# Substitutions in a minibinder against holo-[acyl-carrier-protein] synthase

A phenylalanine on a helix of *Treponema pallidum* subsp. *pallidum* holo-[acyl-carrier-protein] synthase presents its aromatic ring to a 65-residue minibinder. Around it lie aliphatic and polar side chains and a loop bearing histidine and methionine. All structures and binding effects described here are computational predictions, with no experimental measurement behind them.

Target sequence: MIIGVGIDIVEIERFVSWTHNVRLLRRFFHQEEIVDFFKNHMRAQFLATRFAAKEAFGKALGTGLRNMELRNIRVCQNGWGKPRLEVYGAAQAMLAATGGTHIQVSLTHEREVASAIVIIEGEPL

Starting binder: MSVEEIREAILREAEKRGLSVSEKQLEYALRQYVELRDVFESLSIEEVVKALLRAINKAKGFPKQ

Structure prediction before any mutation:
């Protein structure tokens, strides 16, 4: 059952200066996302799509990202290249509080913008 | 890998690319390496050097010939 849906769109330009700012990288991204960012040649759109996914997750929860750290919302790839979200800490607790058990995510970027959609699945409480 | 090994690798790669790297740019790059050492340990030395040269370029750019 779908518990919530969120979508977010961000300007890629916002993240250009973030590509060389360690403090922002560590504040907003999981360590494994930072590893992947460097493997993705430090592209700004890489950061933008992941940031949009974290925002979309907050919208799908219905609470926004209050009281949670964005670095604990990790976009990762499976063996098929399909993205998925893993959540930890307060983000995991908020997911469980909604009755959410599974998270679907899709990412895209085009020219100047990046977007993500998140679907939370589970049993409503 | 040691900071000195990374320094030498940056300078070798810059020379191969015809890039001029100032002492301040090199110090900046090595500071990034130290601050992200745990991240860079998951990367090959080639990947690290490429990332640090990109960081230099994004921060101020290389001198134009």
């Amino acid at each position: 059952m779908i518990i919530g849906v969120g979508i977010d769109i961000v300007e890629i330009e916002r993240f250009v200066s973030w590509t060389h700012n360690v403090r922002l990288l560590r504040r907003f991204f999981h360590q494994e996302e930072i590893v992947d960012f460097f493997k993705n040649h430090m592209r700004a759109q890489f950061l933008a799509t992941r940031f949009a996914a974290k925002e979309a997750f907050g919208k799908a929860l219905g609470t926004g990202l209050r009281n949670m750290e964005l670095r604990n919302i990790r976009v990762c790839q499976n063996g098929w290249g399909k993205p998925r979200l893993e959540v930890y800490g307060a983000a995991q607790a908020m997911l469980a509080a909604t009755g959410g058990t599974h998270i679907q995510v899709s990412l895209t970027h085009e020219r100047e913008v990046a977007s993500a959609i998140v679907i939370i699945e589970g049993e409503p409480l | 890998m040691s900071v000195e090994e990374i320094r030498e690798a940056i300078l070798r790669e810059a020379e191969k690319r015809g890039l001029s790297v100032s002492e301040k740019q090199l110090e900046y790059a090595l500071r990034q390496y130290v601050e992200l050492r745990d991240v860079f340990e998951s990367l090959s030395i080639e990947e690290v050097v490429k990332a640090l040269l990109r960081a230099i370029n994004k921060a101020k750019g290389f001198p134009k010939q």

The phenylalanine is target Phe38. The binder meets it with Leu36, Val39 and Phe40 from helix 2, Leu43 from the following loop, and Ala51 from helix 3. Binder Asp38 pairs with target Arg26, while binder Arg54 and Lys58 reach toward target His41 and Met42 and toward Thr19 and His20, respectively. Each round is compared with the parent sequence, meaning the best design up to that point.

## Round 1: D38Y

Given D38Y, the variant is expected to fall far short of the parent sequence in binding the target. Binder Asp38, on helix 2, forms a salt bridge with target Arg26. With tyrosine there, no reliable binding arrangement emerges, so new contacts cannot be assigned. Losing the negative charge and adding a bulky ring could both contribute. Asp38 stays.

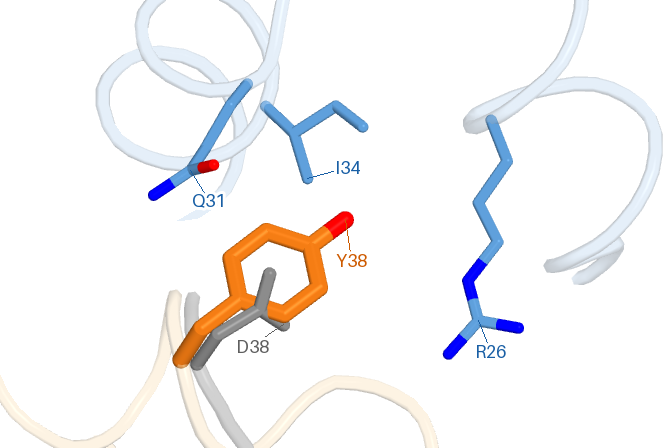
D38Y near target Arg26, Gln31 and Ile34, with the old side chain in gray, the new one in orange and target residues in blue. These views use one predicted model apiece and draw its polar contacts as dashes; only those that persist from model to model count as bonds in the text.

## Round 2: A55M

In predicted binding, the A55M variant is greatly improved. Binder Ala55, on helix 3, only grazes target His20 and Met42, whereas methionine packs against both. Its long, flexible, nonpolar side chain probably fills space that a methyl group leaves empty. A55M enters the parent sequence.

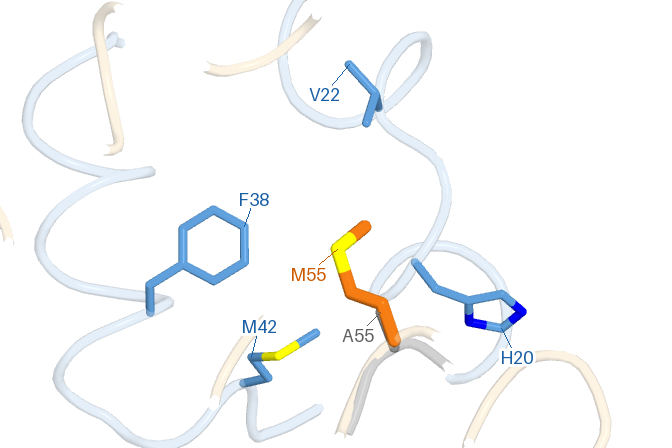
A55M with target His20, Val22, Phe38 and Met42.

## Round 3: L43W

The binder bearing L43W is predicted to underperform the parent sequence by a wide margin. Binder Leu43, in the loop between helices 2 and 3, rests against target Phe38 and Lys39. The tryptophan variant cannot be placed on the target with confidence, perhaps because the rigid indole needs more room than this spot offers. Leu43 is retained.

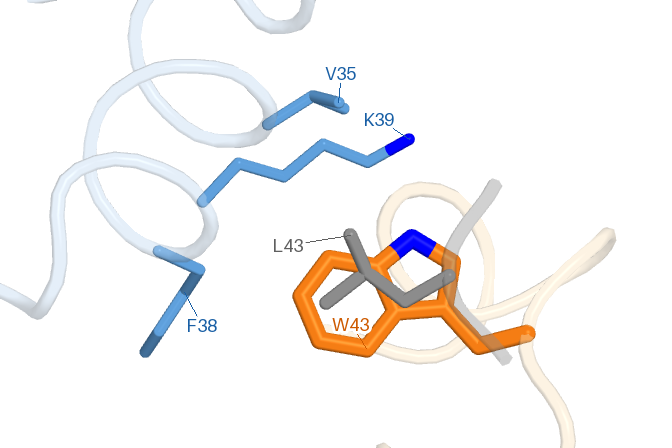
L43W beside target Val35, Phe38 and Lys39.

## Round 4: M55Q+A59G

Introduced into the parent sequence, M55Q+A59G produces a large predicted loss in binding. Binder Gln55 keeps the contact with target His20 and hydrogen-bonds to the backbone of target Thr19, but gives up methionine's packing on target Met42. Binder Lys58 also loses its packing on Thr19. Binder position 59, in the loop after helix 3, hardly reaches target His20 as either alanine or glycine.

A polar amide may be a poor exchange for nonpolar packing, although glycine's flexibility could also be costly. The two effects cannot be separated, and neither substitution is kept.

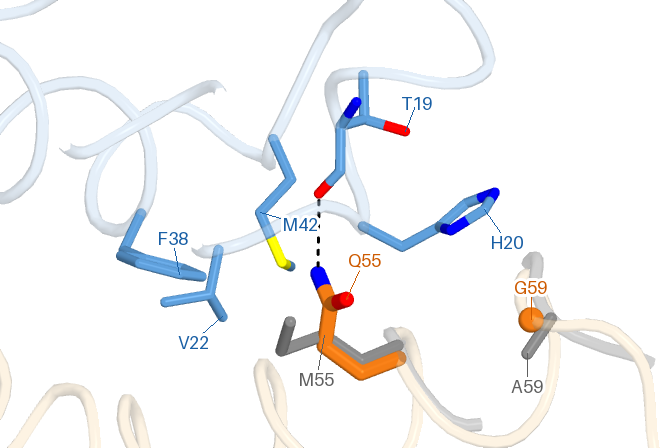
M55Q+A59G with target Thr19, His20, Val22, Phe38 and Met42.

## Round 5: L36I+A51K

With L36I+A51K, the variant is expected to bind less well than the parent sequence. On helix 2, binder Ile36 retains leucine's contacts with target Val22 and Phe38 and adds Arg26. On helix 3, Lys51 touches target Phe38 as alanine does, hydrogen-bonds to its backbone and reaches Met42.

Elsewhere, binder Gln32 and Glu35 gain contacts around target Val22, but binder Ser42 leaves target Val35 and binder Leu43 leaves Phe38. The pattern suggests a shifted binder, with local gains paid for at a distance. Either substitution could be responsible, and both are dropped.

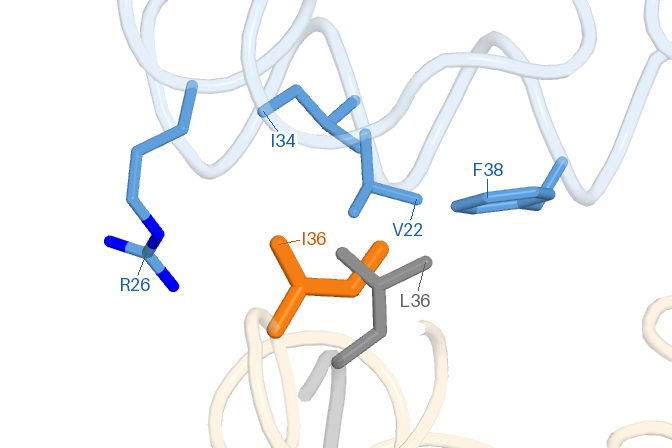
The L36I substitution with target Val22, Arg26, Ile34 and Phe38.

## Round 6: V39H

The V39H variant is severely impaired in predicted binding. Binder Val39, on helix 2, sits against a hydrophobic patch formed by target Ile34, Val35 and Phe38. Histidine yields no dependable model of the complex. Its larger, polar ring plausibly suits neither the shape nor the chemistry of the patch. The parent sequence keeps Val39.

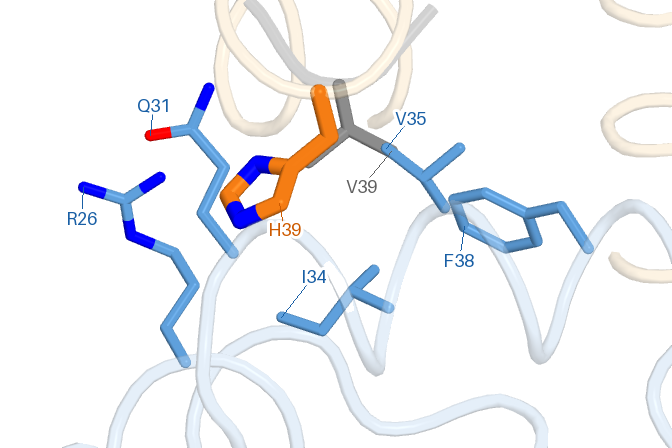
V39H among target Arg26, Gln31, Ile34, Val35 and Phe38.

## Round 7: F40L

The binder bearing F40L underperforms the parent sequence in predicted binding. Both phenylalanine and leucine at this helix 2 position pack against target Phe38, so the contacts alone do not explain the difference. An aromatic ring may offer a better matching surface or support the binder's own fold. Phe40 remains.

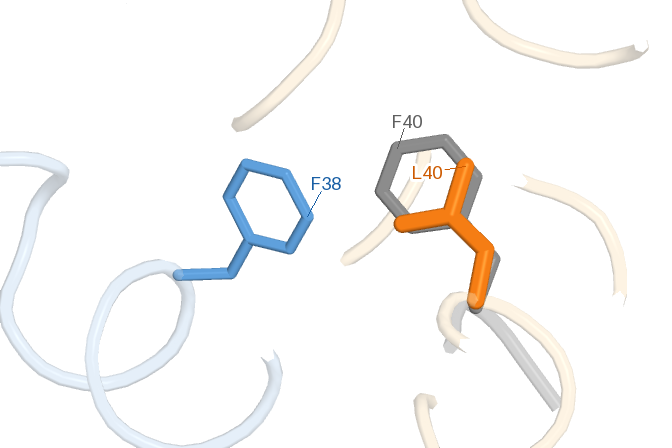
F40L next to target Phe38.

## Round 8: A51W

Placed in the parent sequence, A51W causes a steep drop in predicted binding. Binder Ala51 touches target Phe38, and tryptophan extends this contact to His41 and Met42. Meanwhile, binder Arg54 loses its packing on target His41, and binder Lys58 trades packing on target Thr19 for a hydrogen bond. The indole may crowd helix 3 against the target loop, so touching more residues need not mean fitting better. A51W is discarded.

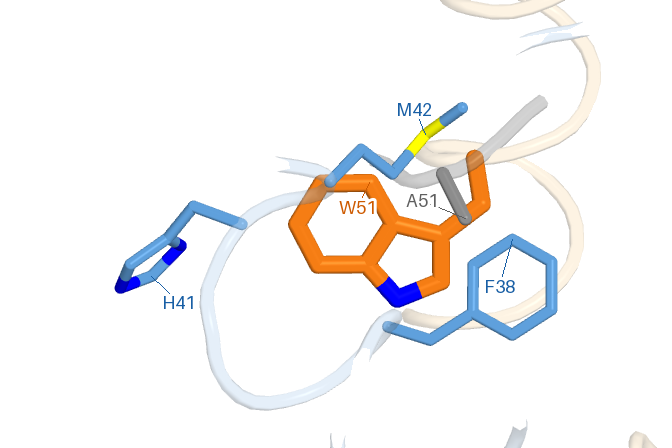
A51W with target Phe38, His41 and Met42.

## Round 9: K58R

Given K58R, the variant is expected to surpass the parent sequence in binding the target. Binder Lys58, on helix 3, lies against target Thr19, His20 and Met42. Arginine keeps the His20 packing and forms hydrogen bonds to Thr19 and the backbone of Met42. The charge is unchanged, so the benefit probably comes from the reach and multiple hydrogen-bond donors of the guanidinium group. K58R joins A55M in the parent sequence.

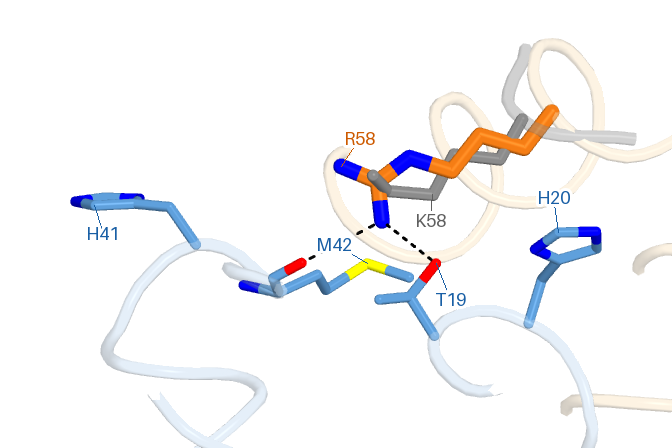
K58R with target Thr19, His20, His41 and Met42.

## Round 10: L26V+Q32F

In terms of predicted binding, the L26V+Q32F variant is impaired. Both positions lie on helix 2. Binder residue 26 has no consistent contact with the target before or after, while Phe32 packs against target Val22 and Phe38 where glutamine merely brushes Val22.

The added packing does not account for a loss. Valine favors helices less than leucine does and might unsettle the binder, but neither substitution is tested alone. The parent sequence is unchanged.

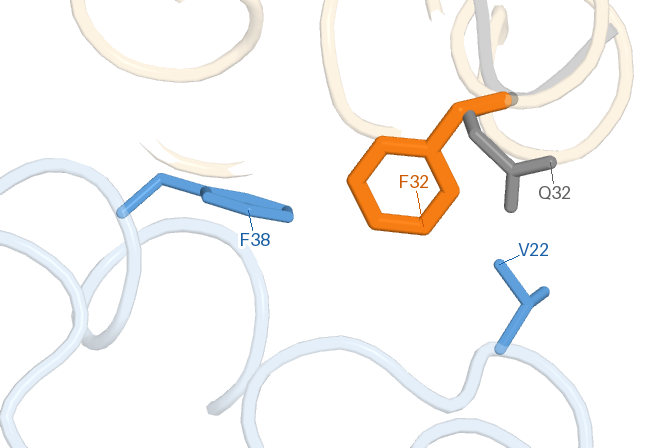
The Q32F substitution beside target Val22 and Phe38.

## Round 11: V39N+R58S

The binder carrying V39N+R58S is predicted to perform far below the parent sequence. Binder Asn39 hydrogen-bonds to the backbone of target Gln31 and still touches Ile34, but loses Val35 and Phe38. Binder Ser58 retains only the packing on target His20.

Although binder Met55 now reaches target Phe38, the salt bridge from binder Asp38 to target Arg26 disappears, as does the contact of binder Ser42 with target Val35. Both the hydrophobic and polar parts of the interface seem weakened, in unknown proportions. Neither substitution is adopted.

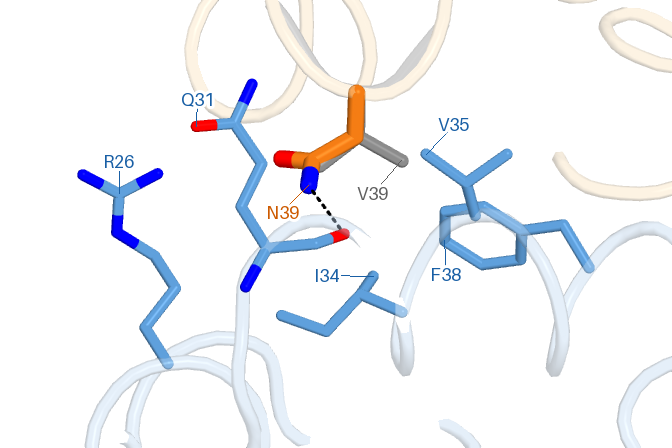
The V39N substitution with target Arg26, Gln31, Ile34, Val35 and Phe38.

## Round 12: R58N

Introduced on its own, R58N produces a predicted loss in binding. Binder Asn58 packs against target His20 but lacks arginine's hydrogen bonds to Thr19 and the Met42 backbone. Binder Tyr28 gains a hydrogen bond to the backbone of target His20, apparently without making up the difference. Asparagine can donate hydrogen bonds, but is probably too short to span these partners. Arg58 stays.

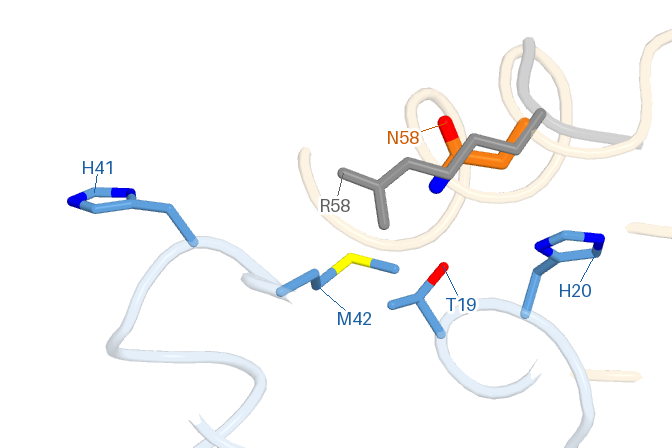
R58N with target Thr19, His20, His41 and Met42.

## Round 13: V39F

With V39F, the variant is expected to bind much less well than the parent sequence. Binder Phe39 keeps valine's contacts with target Ile34, Val35 and Phe38 and spreads to Arg26 and Gln31. Binder Arg54 gains a hydrogen bond to target His41, while binder Ser42 loses target Val35.

Phenylalanine is nonpolar, yet it fares poorly just as histidine does. Taken together, the two rings suggest a limit on size at this position. Val39 is retained.

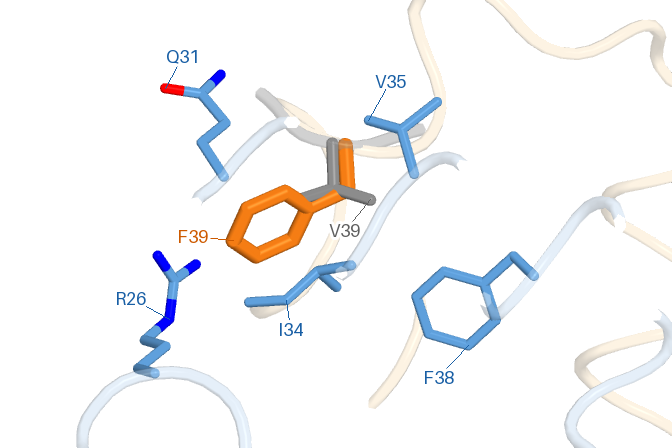
V39F among target Arg26, Gln31, Ile34, Val35 and Phe38.

## Round 14: E47D

Predicted binding of the E47D variant is essentially unchanged. Binder Glu47, on helix 3, makes only glancing contact with target Lys39, and the shorter aspartate makes no lasting contact. The charge is preserved and there is little interaction to lose, which fits a peripheral position. The parent sequence keeps Glu47.

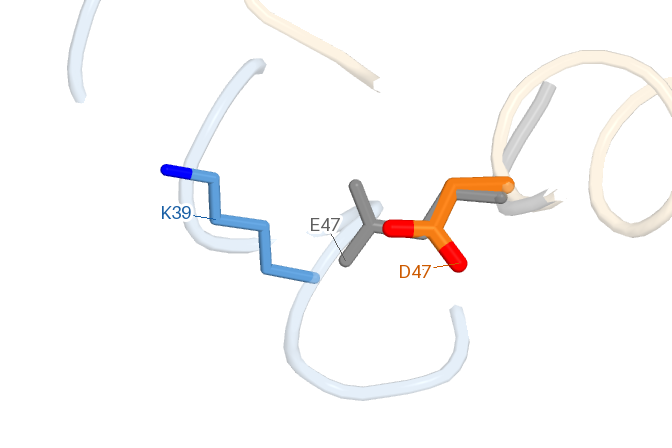
E47D near target Lys39.

## Round 15: S42K+A51G

The binder bearing S42K+A51G is predicted to outperform the parent sequence. On helix 2, binder Lys42 preserves serine's contact with target Val35 and adds a hydrogen bond to Gln31 and a salt bridge with Glu32. Lysine suits such a border, offering a hydrocarbon stem and a charged tip. Binder Gly51 only skims target Phe38 and Met42.

Binder Asp38 also gains a hydrogen bond to target Gln31, and binder Met55 reaches target Phe38. Removing the methyl group at position 51 may let helix 3 settle closer, but the gain can be credited only to the pair. Both substitutions enter the parent sequence.

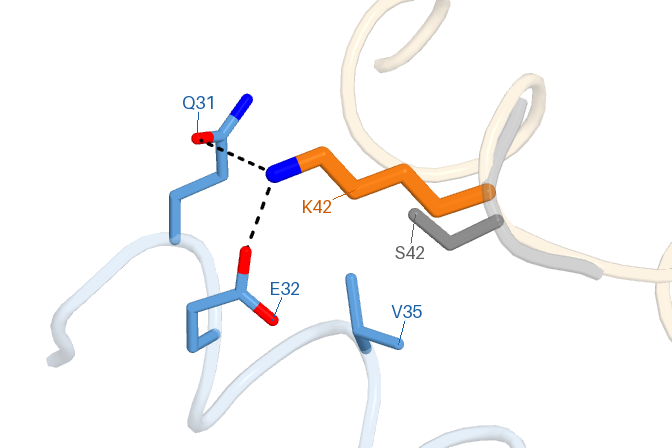
The S42K substitution with target Gln31, Glu32 and Val35.

## Round 16: D38N+R58F

Introduced into the parent sequence, D38N+R58F lowers predicted binding. Binder Asn38 keeps its hydrogen bond and packing with target Gln31, but the neutral amide cannot maintain the salt bridge with Arg26. Binder Phe58 touches target His20 without any of arginine's hydrogen bonds.

The backbone of binder Glu35 also loses its hydrogen bond to target Arg26. New packing on target Val22 and a bond from binder Arg54 to the target His41 backbone seem insufficient compensation. Either substitution may contribute, and both are set aside.

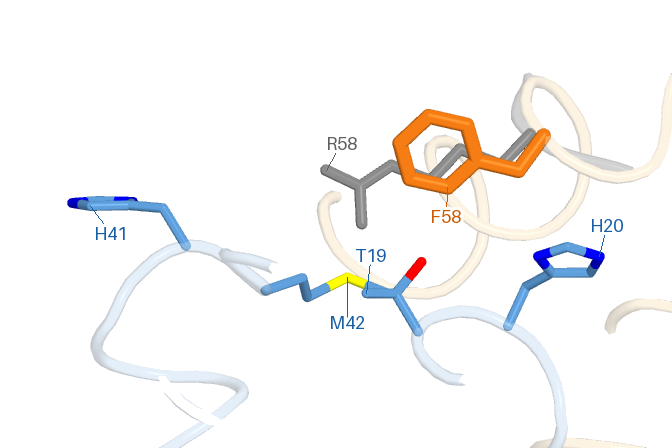
The R58F substitution with target Thr19, His20, His41 and Met42.

## Round 17: Y28F+R58L

Given Y28F+R58L, the variant is expected to fall short of the parent sequence. Binder residue 28, on helix 2, makes only marginal contact with target His20 with or without its hydroxyl. Binder Leu58 keeps the packing on His20 and a bond to it through its own backbone, but loses the hydrogen bonds to target Thr19 and Met42.

Binder Gln32 gains target Val22, and binder Arg54 exchanges packing on target His41 for a bond to its backbone. The result echoes R58N, making the loss of arginine a likely cause, though Y28F may contribute. Neither substitution is kept.

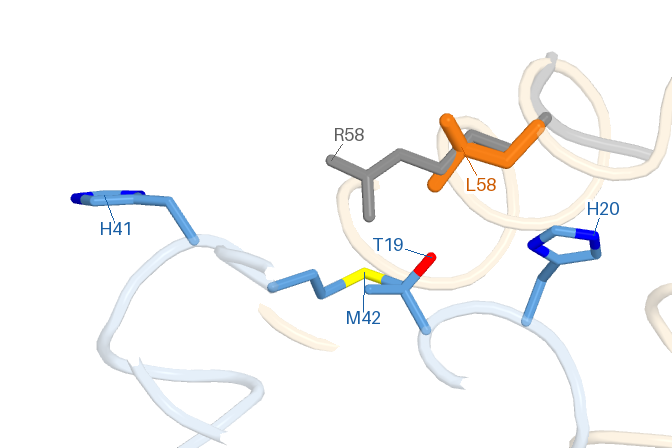
The R58L substitution with target Thr19, His20, His41 and Met42.

## The resulting design: S42K+A51G+A55M+K58R

The best design overall is the one from round 15. It has a confidently modelled interface and is predicted to bind far better than the starting binder.

Final binder: MSVEEIREAILREAEKRGLSVSEKQLEYALRQYVELRDVFEKLSIEEVVKGLLRMINRAKGFPKQ

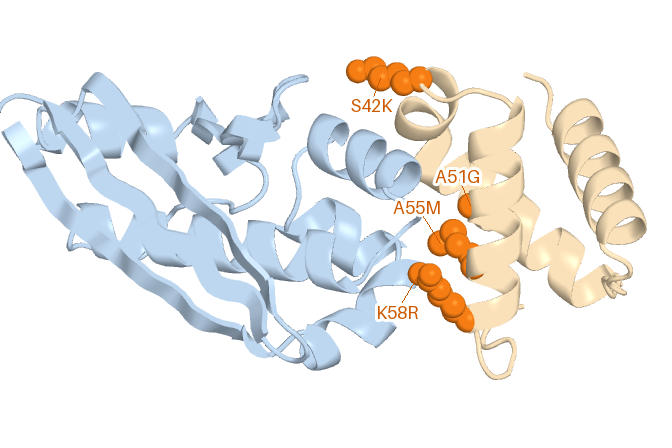
The final complex, with the target in pale blue, the binder in pale orange and side chains that differ from the start as orange spheres.

## What the target asks of a binder

The predictions favor a closely fitted nonpolar surface around target Phe38, supplied by binder Leu36, Val39, Phe40, Leu43 and Met55. Position 39 appears to need a compact hydrophobic side chain, position 40 prefers phenylalanine to leucine, and position 55 benefits from a long, flexible one reaching target His20 and Met42. Position 51 seems best kept small.

Around this center, the predictions favor charged side chains with specific partners: binder Asp38 for target Arg26 and Gln31, binder Lys42 for target Gln31 and Glu32, and binder Arg58 for target Thr19 and the Met42 backbone. The support for Lys42 and Gly51 comes only from their joint substitution.

The predictions argue against bulky rings at binder positions 38, 39, 43 and 51, and against shortening Arg58 or removing its hydrogen-bonding tip. Added contacts appear to help when they leave the neighboring fit intact.